Biochemist: The site on the redox-sensing transcriptional repressor Rex mixes greasy side chains with acids, bases and loop backbone. How does a nanobody cover the nonpolar parts while accommodating the polar ones?

The target sequence: MNSNQEVIRRLSRYRNVMRKMKALGLVKVFSDNLADAIGVSPSLVRKDFSMFNLTGNKRGGYRIDELVTKLNVLLGKDRKQKIIIVGCGKLGQALMNHNGFPRVGIRVVAAFDSDPEVLDPEAPIPILHVKTIRDFIEENQIRVAALTVPEPAAQGMIDTLKKTCVKGVINFAPVSLKSSDDFLVHNMNIEQEIENLFYNIHFAETSLAKTGEK

The starting nanobody, numbered sequentially: DVQLVESGGGLVNPGGSLRLSCAASGRTFSTSDMGWFRQAPGKEREFVVAISSDGRILDAVSLEGRFTISRDNAKNTVYLQINSLRPEDTAVYYCASFNWEAIVRVLLGRADAYWGQGTLVTVSS

The predicted pose of the binder on its target:
Amino acid sequence: MNSNQEVIRRLSRYRNVMRKMKALGLVKVFSDNLADAIGVSPSLVRKDFSMFNLTGNKRGGYRIDELVTKLNVLLGKDRKQKIIIVGCGKLGQALMNHNGFPRVGIRVVAAFDSDPEVLDPEAPIPILHVKTIRDFIEENQIRVAALTVPEPAAQGMIDTLKKTCVKGVINFAPVSLKSSDDFLVHNMNIEQEIENLFYNIHFAETSLAKTGEK
Amino acid sequence: DVQLVESGGGLVNPGGSLRLSCAASGRTFSTSDMGWFRQAPGKEREFVVAISSDGRILDAVSLEGRFTISRDNAKNTVYLQINSLRPEDTAVYYCASFNWEAIVRVLLGRADAYWGQGTLVTVSS
């Protein structure tokens, strides 16, 4: 599961870089150019491309237009990628207004909340009552949701979404939620990632001081 | 550090040809990756063509094969041959030195390059 997620993430990054290079007028790209742009080794780029039969020539490079077309199909980007946001607190509102989603072909089509004070069905991205979420999902064929509800509401919302055609959730709630074979959860625990960074800095500084390399 | 000096610009008639030169100093040229960019008045600087130290070439599709890059390691010089010149080729042409792997980041303004001062090419109507 996680290794497939890492490969999909890399394929998406290759595609985004190639689209930028195409906009700059380039026809071809080499594996070392892609590797540098996304922070991986050239051998990993070639391994990924071999895995998905994305052909090229070491001396002649890879044709950008052909690879973007193939990556669009592999990543489902030949169709619009609609998402909804569940929870309209501060984080949910920041995601609704995030400029980066349209740049990669992701569209936030609605948000949902139980608090009547935040509802705004006339907004450019409508904010609807959470009780309408199942009907909205069916009518709009929503496959992916972003979950920004408080911790106590998170599992109940997952249980509700499992009864719809939603197949995946990116979870920003401060609780880890389980994936299943037919319902994927990607947990984004921001607090833990920041805390891990502080630990890594501390251990690096402590290890340097213990070795006396200063 | 590397210093880059472009030359060979000037006024030319449409359909003519011009050869720009970029002389490099300050480090071993044979290990340098080099490219040409141009900036027309009122427009952003745009990529023209690049050559790696091992001979790989990337060029912009909009140039229709009219631009050819070459290098002379004995003279520490990179050349840009421009054929079938058109008025829209009027620009200041810049030579640049950068790491080949990082060319995408250079094009996006996210990595350093060494730049020459530029040489003006004017194509009369």

Structural biologist: We can compare mutations against the current lead, round by round. All structures and outcomes here are computed, with no experiment behind them.

Biochemist: What does Asp54Thr do in the nanobody's CDR2?

Structural biologist: Asp54 has no steady contact with Rex. The ranking is essentially unchanged, so the starting design stays. Threonine makes no steady contact either.

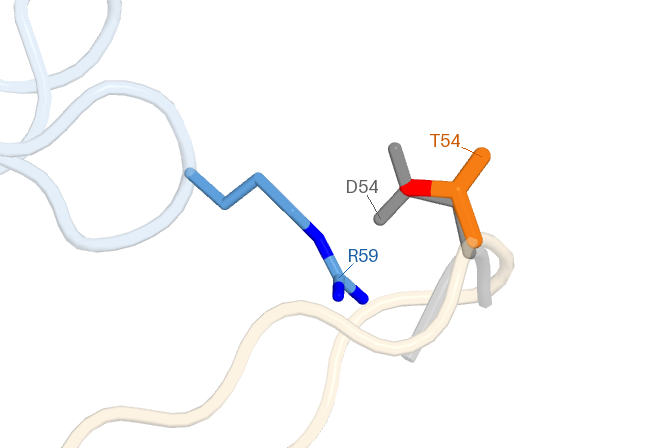
Asp54Thr near Rex Arg59, with the old side chain gray, the new one orange and target residues blue. In every panel, a dashed line is a polar contact in that particular model; the description keeps to bonds found in a majority of the models.

Biochemist: And Leu107Phe, in CDR3?

Structural biologist: Leu107 only grazes Rex Leu24 and Leu26. The variant ranks lower and is dropped. It cannot be placed reliably, so any reason is a guess, but a rigid ring may fit poorly here.

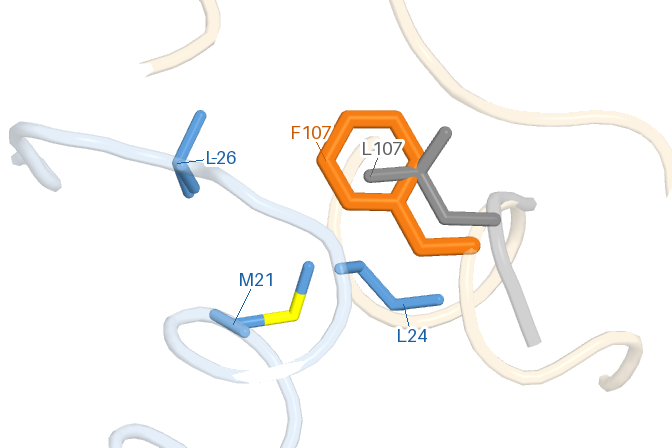
Leu107Phe with Rex Met21, Leu24 and Leu26.

Biochemist: What about Glu101His, also in CDR3?

Structural biologist: Glu101 lies against Rex Asp32 and Asp36, its negative charge close to that of Asp32. The design ranks about level, and the current lead stands. Histidine touches both acids without the like charge, so removing that charge is apparently not enough.

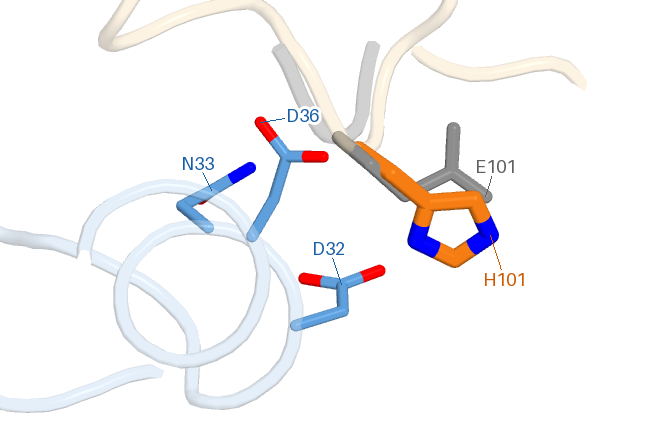
Glu101His with Rex Asp32, Asn33 and Asp36.

Biochemist: Next door, what comes of Trp100Tyr?

Structural biologist: Trp100 rests on Rex Phe30 and makes a backbone hydrogen bond to Asn33. The modelled interface deteriorates, and tryptophan stays. The variant's position is uncertain, leaving no contacts to explain the loss.

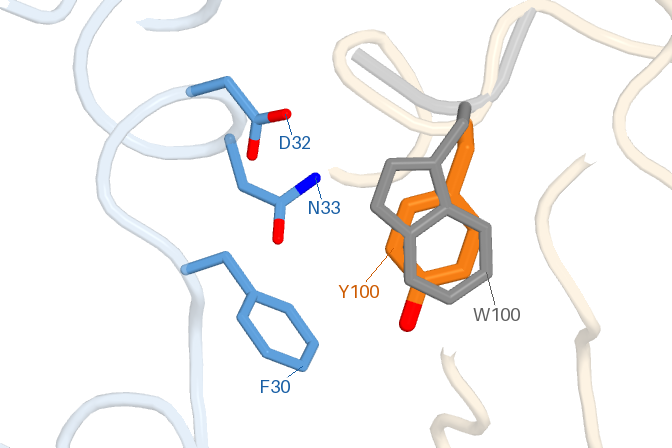
Trp100Tyr with Rex Phe30, Asp32 and Asn33.

Biochemist: How does Arg56Ser fare in CDR2?

Structural biologist: Arg56 lies against Rex Phe30 and forms a salt bridge with Asp32. The variant is predicted to bind far more weakly and is discarded. No dependable pose emerges, but short, neutral serine presumably replaces neither the packing nor the charge pair.

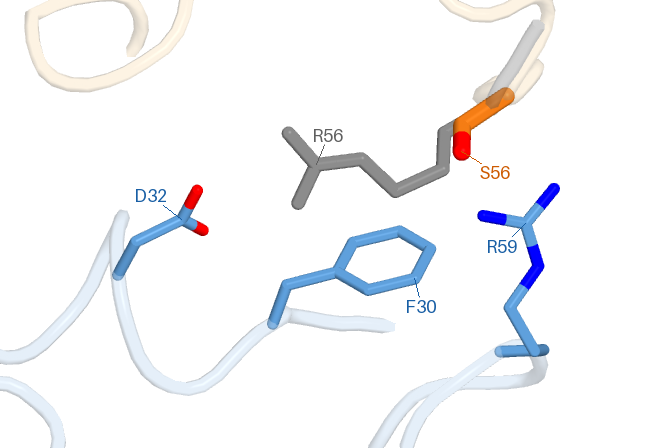
Arg56Ser, laid onto the earlier design's pose, with Rex Phe30, Asp32 and Arg59.

Biochemist: What happens with Trp100Phe?

Structural biologist: Again this replaces the ring on Rex Phe30, at the residue bonded to Asn33. It ranks higher and becomes the current lead. Phe100 keeps both contacts, and the nanobody's Glu101 gains a backbone hydrogen bond to Asn33, though its charge now also nears Asp36. A smaller ring may let the loop settle. Tyrosine differs only by a hydroxyl, which is perhaps unwelcome here.

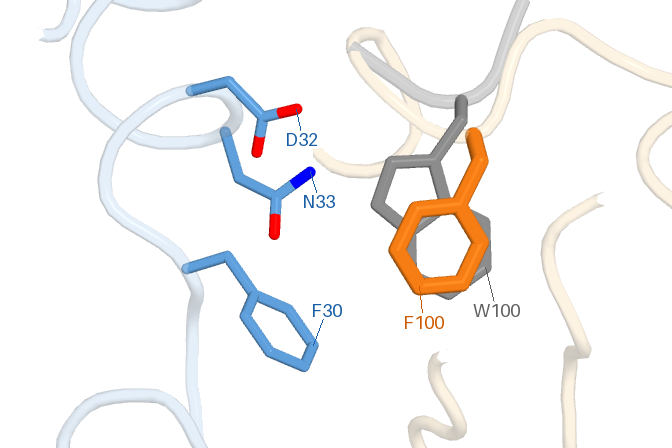
Trp100Phe with Rex Phe30, Asp32 and Asn33.

Biochemist: On that background, what about Glu101Ala?

Structural biologist: Glu101 now crowds both Rex Asp32 and Asp36 while bonding to Asn33. The modelled interface improves greatly, giving a new current lead. Alanine keeps the backbone bond and touches Asp32 without repulsion. Since histidine made no difference, being small may matter as well as being neutral, although histidine was tried alongside Trp100.

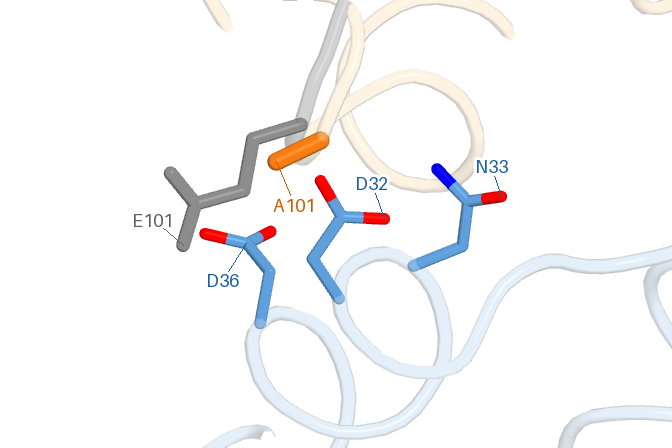
Glu101Ala with Rex Asp32, Asn33 and Asp36.

Biochemist: What do Arg105Asn and Leu108Phe do together in CDR3?

Structural biologist: Arg105 forms a salt bridge with Rex Asp36, and Leu108 touches Leu24. The pair ranks far lower and is not kept. Asn105 hydrogen-bonds to Asp36, while Phe108 reaches Lys20 as well as Leu24. Losing the charge pair is a plausible cause, but the mutations cannot be separated.

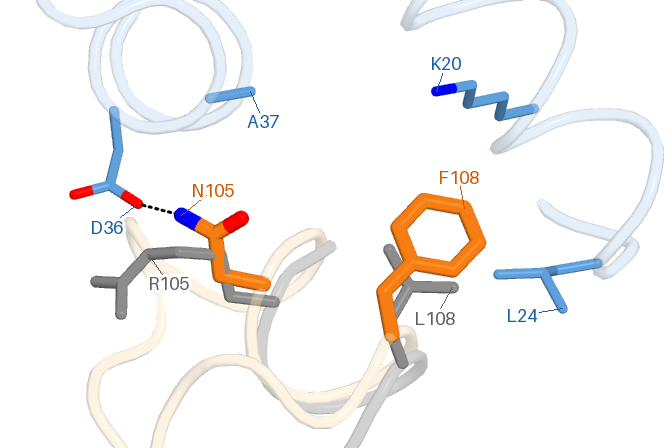
Arg105Asn and Leu108Phe with Rex Lys20, Leu24, Asp36 and Ala37.

Biochemist: And Ile57Glu in CDR2 with Leu107Trp?

Structural biologist: Ile57 makes a backbone hydrogen bond to Rex Lys28, and Leu107 by now nestles against Leu24 and Leu26. Predicted binding is much weaker, so both are left behind. The new residues keep the same partners, so the contacts don't explain it. Bulk at 107 would fit the phenylalanine result, but Glu57 could equally be responsible.

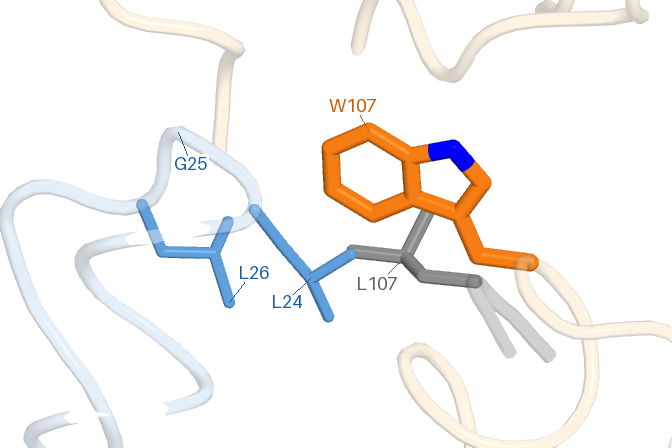
Leu107Trp with Rex Leu24, Gly25 and Leu26.

Biochemist: Where does Asp59Tyr leave us?

Structural biologist: Asp59, in CDR2, only brushes Rex Gly25, Leu26 and Val27. The ranking hardly moves, and the current lead remains. Tyrosine skims the same residues, apparently finding no use for its ring.

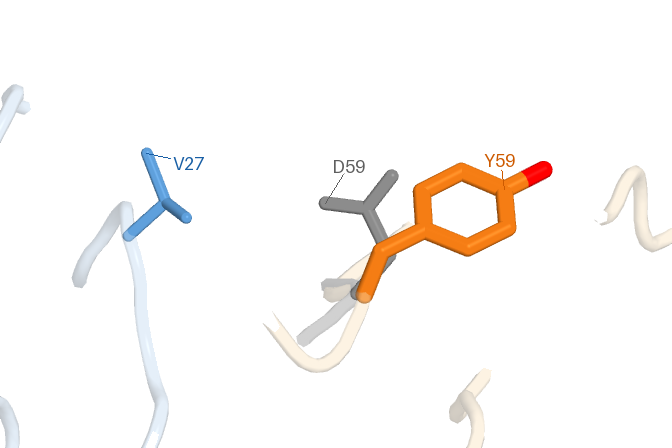
Asp59Tyr with Rex Val27.

Biochemist: What about Phe100Val with Leu107Asn?

Structural biologist: Phe100 contacts Rex Phe30 and Asn33, and Leu107 covers Leu24 and Leu26. The modelled interface deteriorates sharply, and neither mutation is kept. The complex has no trustworthy arrangement. Both changes probably reduce nonpolar packing, though their shares are unknown.

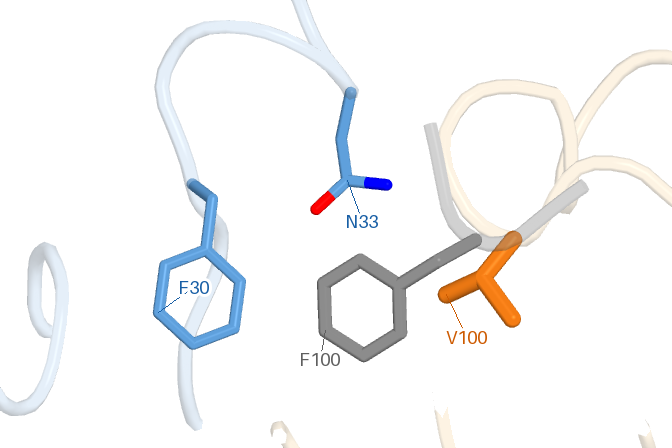
Phe100Val with Rex Phe30 and Asn33.

Biochemist: What does Gly55Asp do in CDR2?

Structural biologist: Gly55 makes no lasting contact with Rex. The variant ranks about the same, and glycine stays. Aspartate also finds no steady partner, which probably explains the indifference.

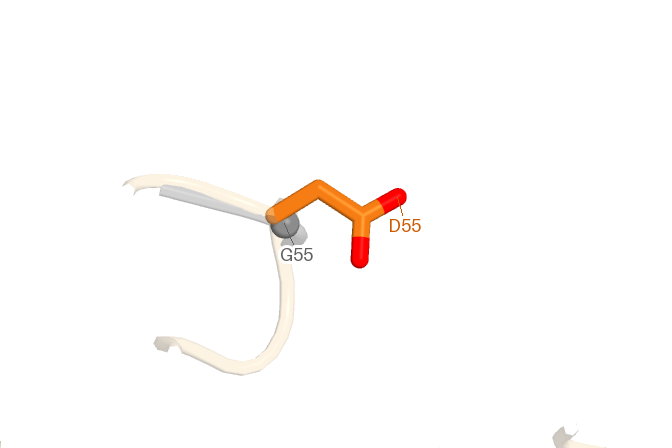
Gly55Asp, with no target residue close enough to be drawn.

Biochemist: And Arg56Gln with Phe100Met?

Structural biologist: Both original residues lean on Rex Phe30, with Arg56 also pairing with Asp32 and Phe100 bonding to Asn33. This design ranks much lower and is set aside. The Phe30 contacts and Asn33 bond survive, and the nanobody's Leu58 and Ile103 gain contact with Leu26, but the salt bridge is gone. That loss fits the serine result, although giving up the ring at 100 may contribute.

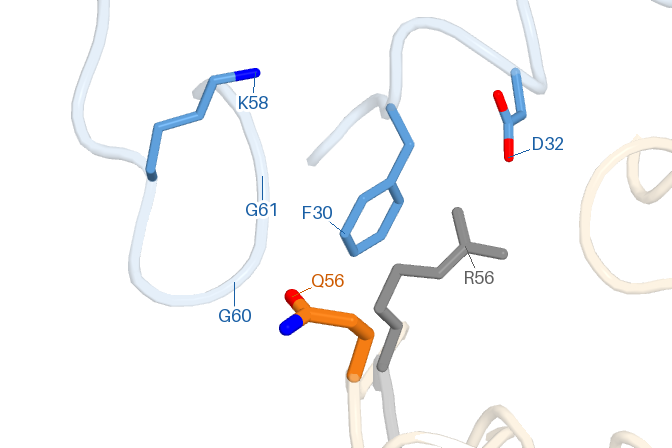
Arg56Gln with Rex Phe30, Asp32 and Lys58.

Biochemist: How does Asp59Pro compare?

Structural biologist: The aspartate still only skims Rex Gly25 through Val27. The modelled interface is about as good, so the current lead holds. Proline touches Lys28, and the nanobody's Ile103 meets Leu26, without evident benefit.

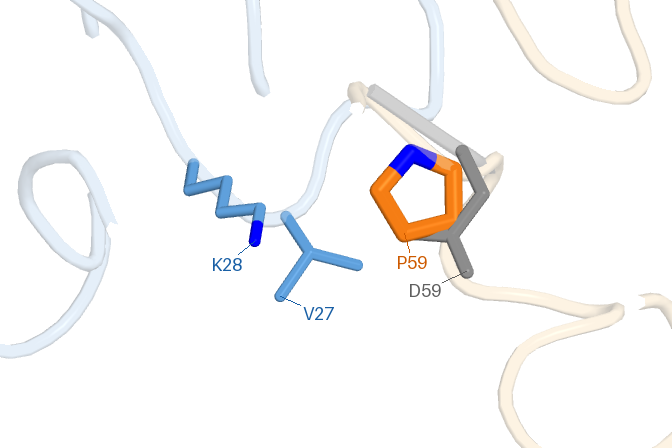
Asp59Pro with Rex Val27 and Lys28.

Biochemist: What about Arg56Phe with Asp59Trp?

Structural biologist: Arg56 engages Rex Phe30 and Asp32, while Asp59 has only its glancing contacts. The pair is predicted to bind far more weakly and goes no further. Its placement is unreliable. Position 59 tolerated tyrosine and proline, so I suspect the missing arginine, though tryptophan is untested alone.

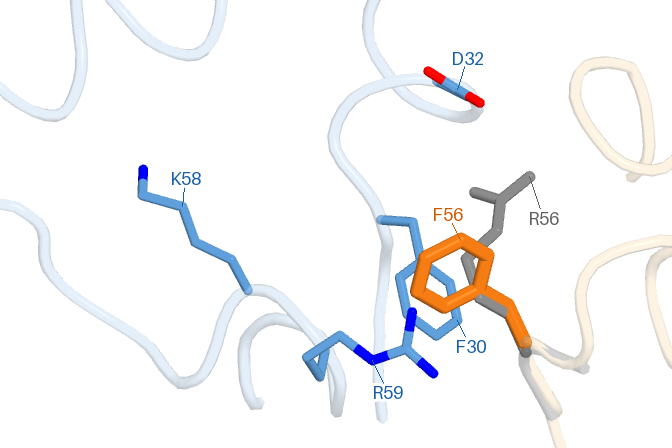
Arg56Phe with Rex Phe30, Asp32, Lys58 and Arg59.

Biochemist: And Leu58Glu in CDR2 with Leu108Thr?

Structural biologist: Leu58 sits against Rex Lys28 and Phe30, and Leu108 against Leu24. The pair ranks higher and becomes the current lead. Glu58 touches Leu26 and Lys28 and hydrogen-bonds to the backbone of Val27 and Lys28, while Thr108 still meets Leu24. The nanobody's Asp59 gains a backbone-to-backbone bond with Val27, and its Ile103 contacts Leu26. Satisfying the loop's backbone may be the advantage, but neither mutation is tested alone.

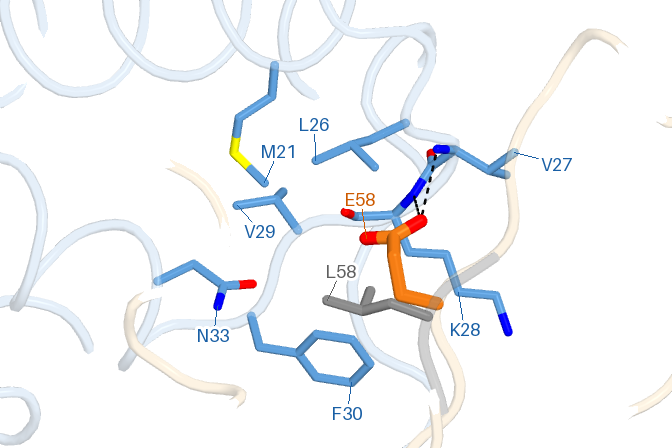
Leu58Glu with Rex Leu26, Val27, Lys28 and Phe30.

Biochemist: Which design is best overall?

Structural biologist: That one, carrying Leu58Glu, Trp100Phe, Glu101Ala and Leu108Thr. It ranks far higher than the start, and its interface is predicted with confidence.

Its sequence: DVQLVESGGGLVNPGGSLRLSCAASGRTFSTSDMGWFRQAPGKEREFVVAISSDGRIEDAVSLEGRFTISRDNAKNTVYLQINSLRPEDTAVYYCASFNFAAIVRVLTGRADAYWGQGTLVTVSS

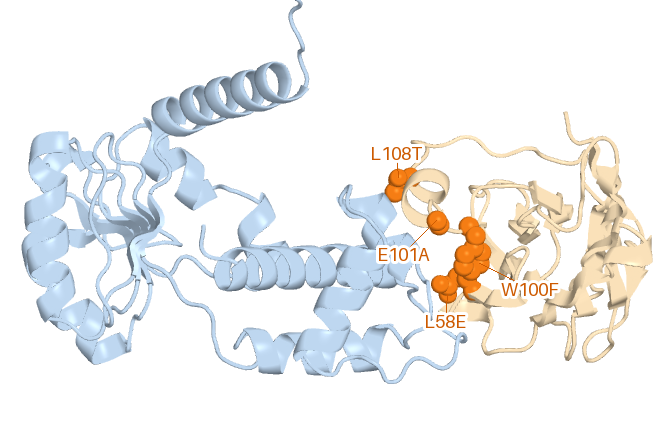
The final complex, with Rex pale blue, the nanobody pale orange and side chains that differ from the start as orange spheres.

Biochemist: So what does this target want from a binder?

Structural biologist: The predictions favor arginine at nanobody position 56, pairing with Rex Asp32, and probably at 105, pairing with Asp36. Beside those acids, 101 does best as small, neutral alanine. At 100 they favor phenylalanine against Rex Phe30, over tryptophan or tyrosine.

Rex Leu26 is covered by the nanobody's Phe47, Ile103 and Leu107, and Met21 by Val104. The backbone from Rex Gly25 to Lys28 offers hydrogen bonds, taken by the nanobody's Glu58 and the backbones of Asp59 and Val61. Glu58 is supported only in combination with Thr108, which touches Rex Leu24.

The single mutations at 54, 55 and 59 make little difference. The predictions argue against replacing Arg56, putting an acid at 101, or exchanging Leu107 for an aromatic ring.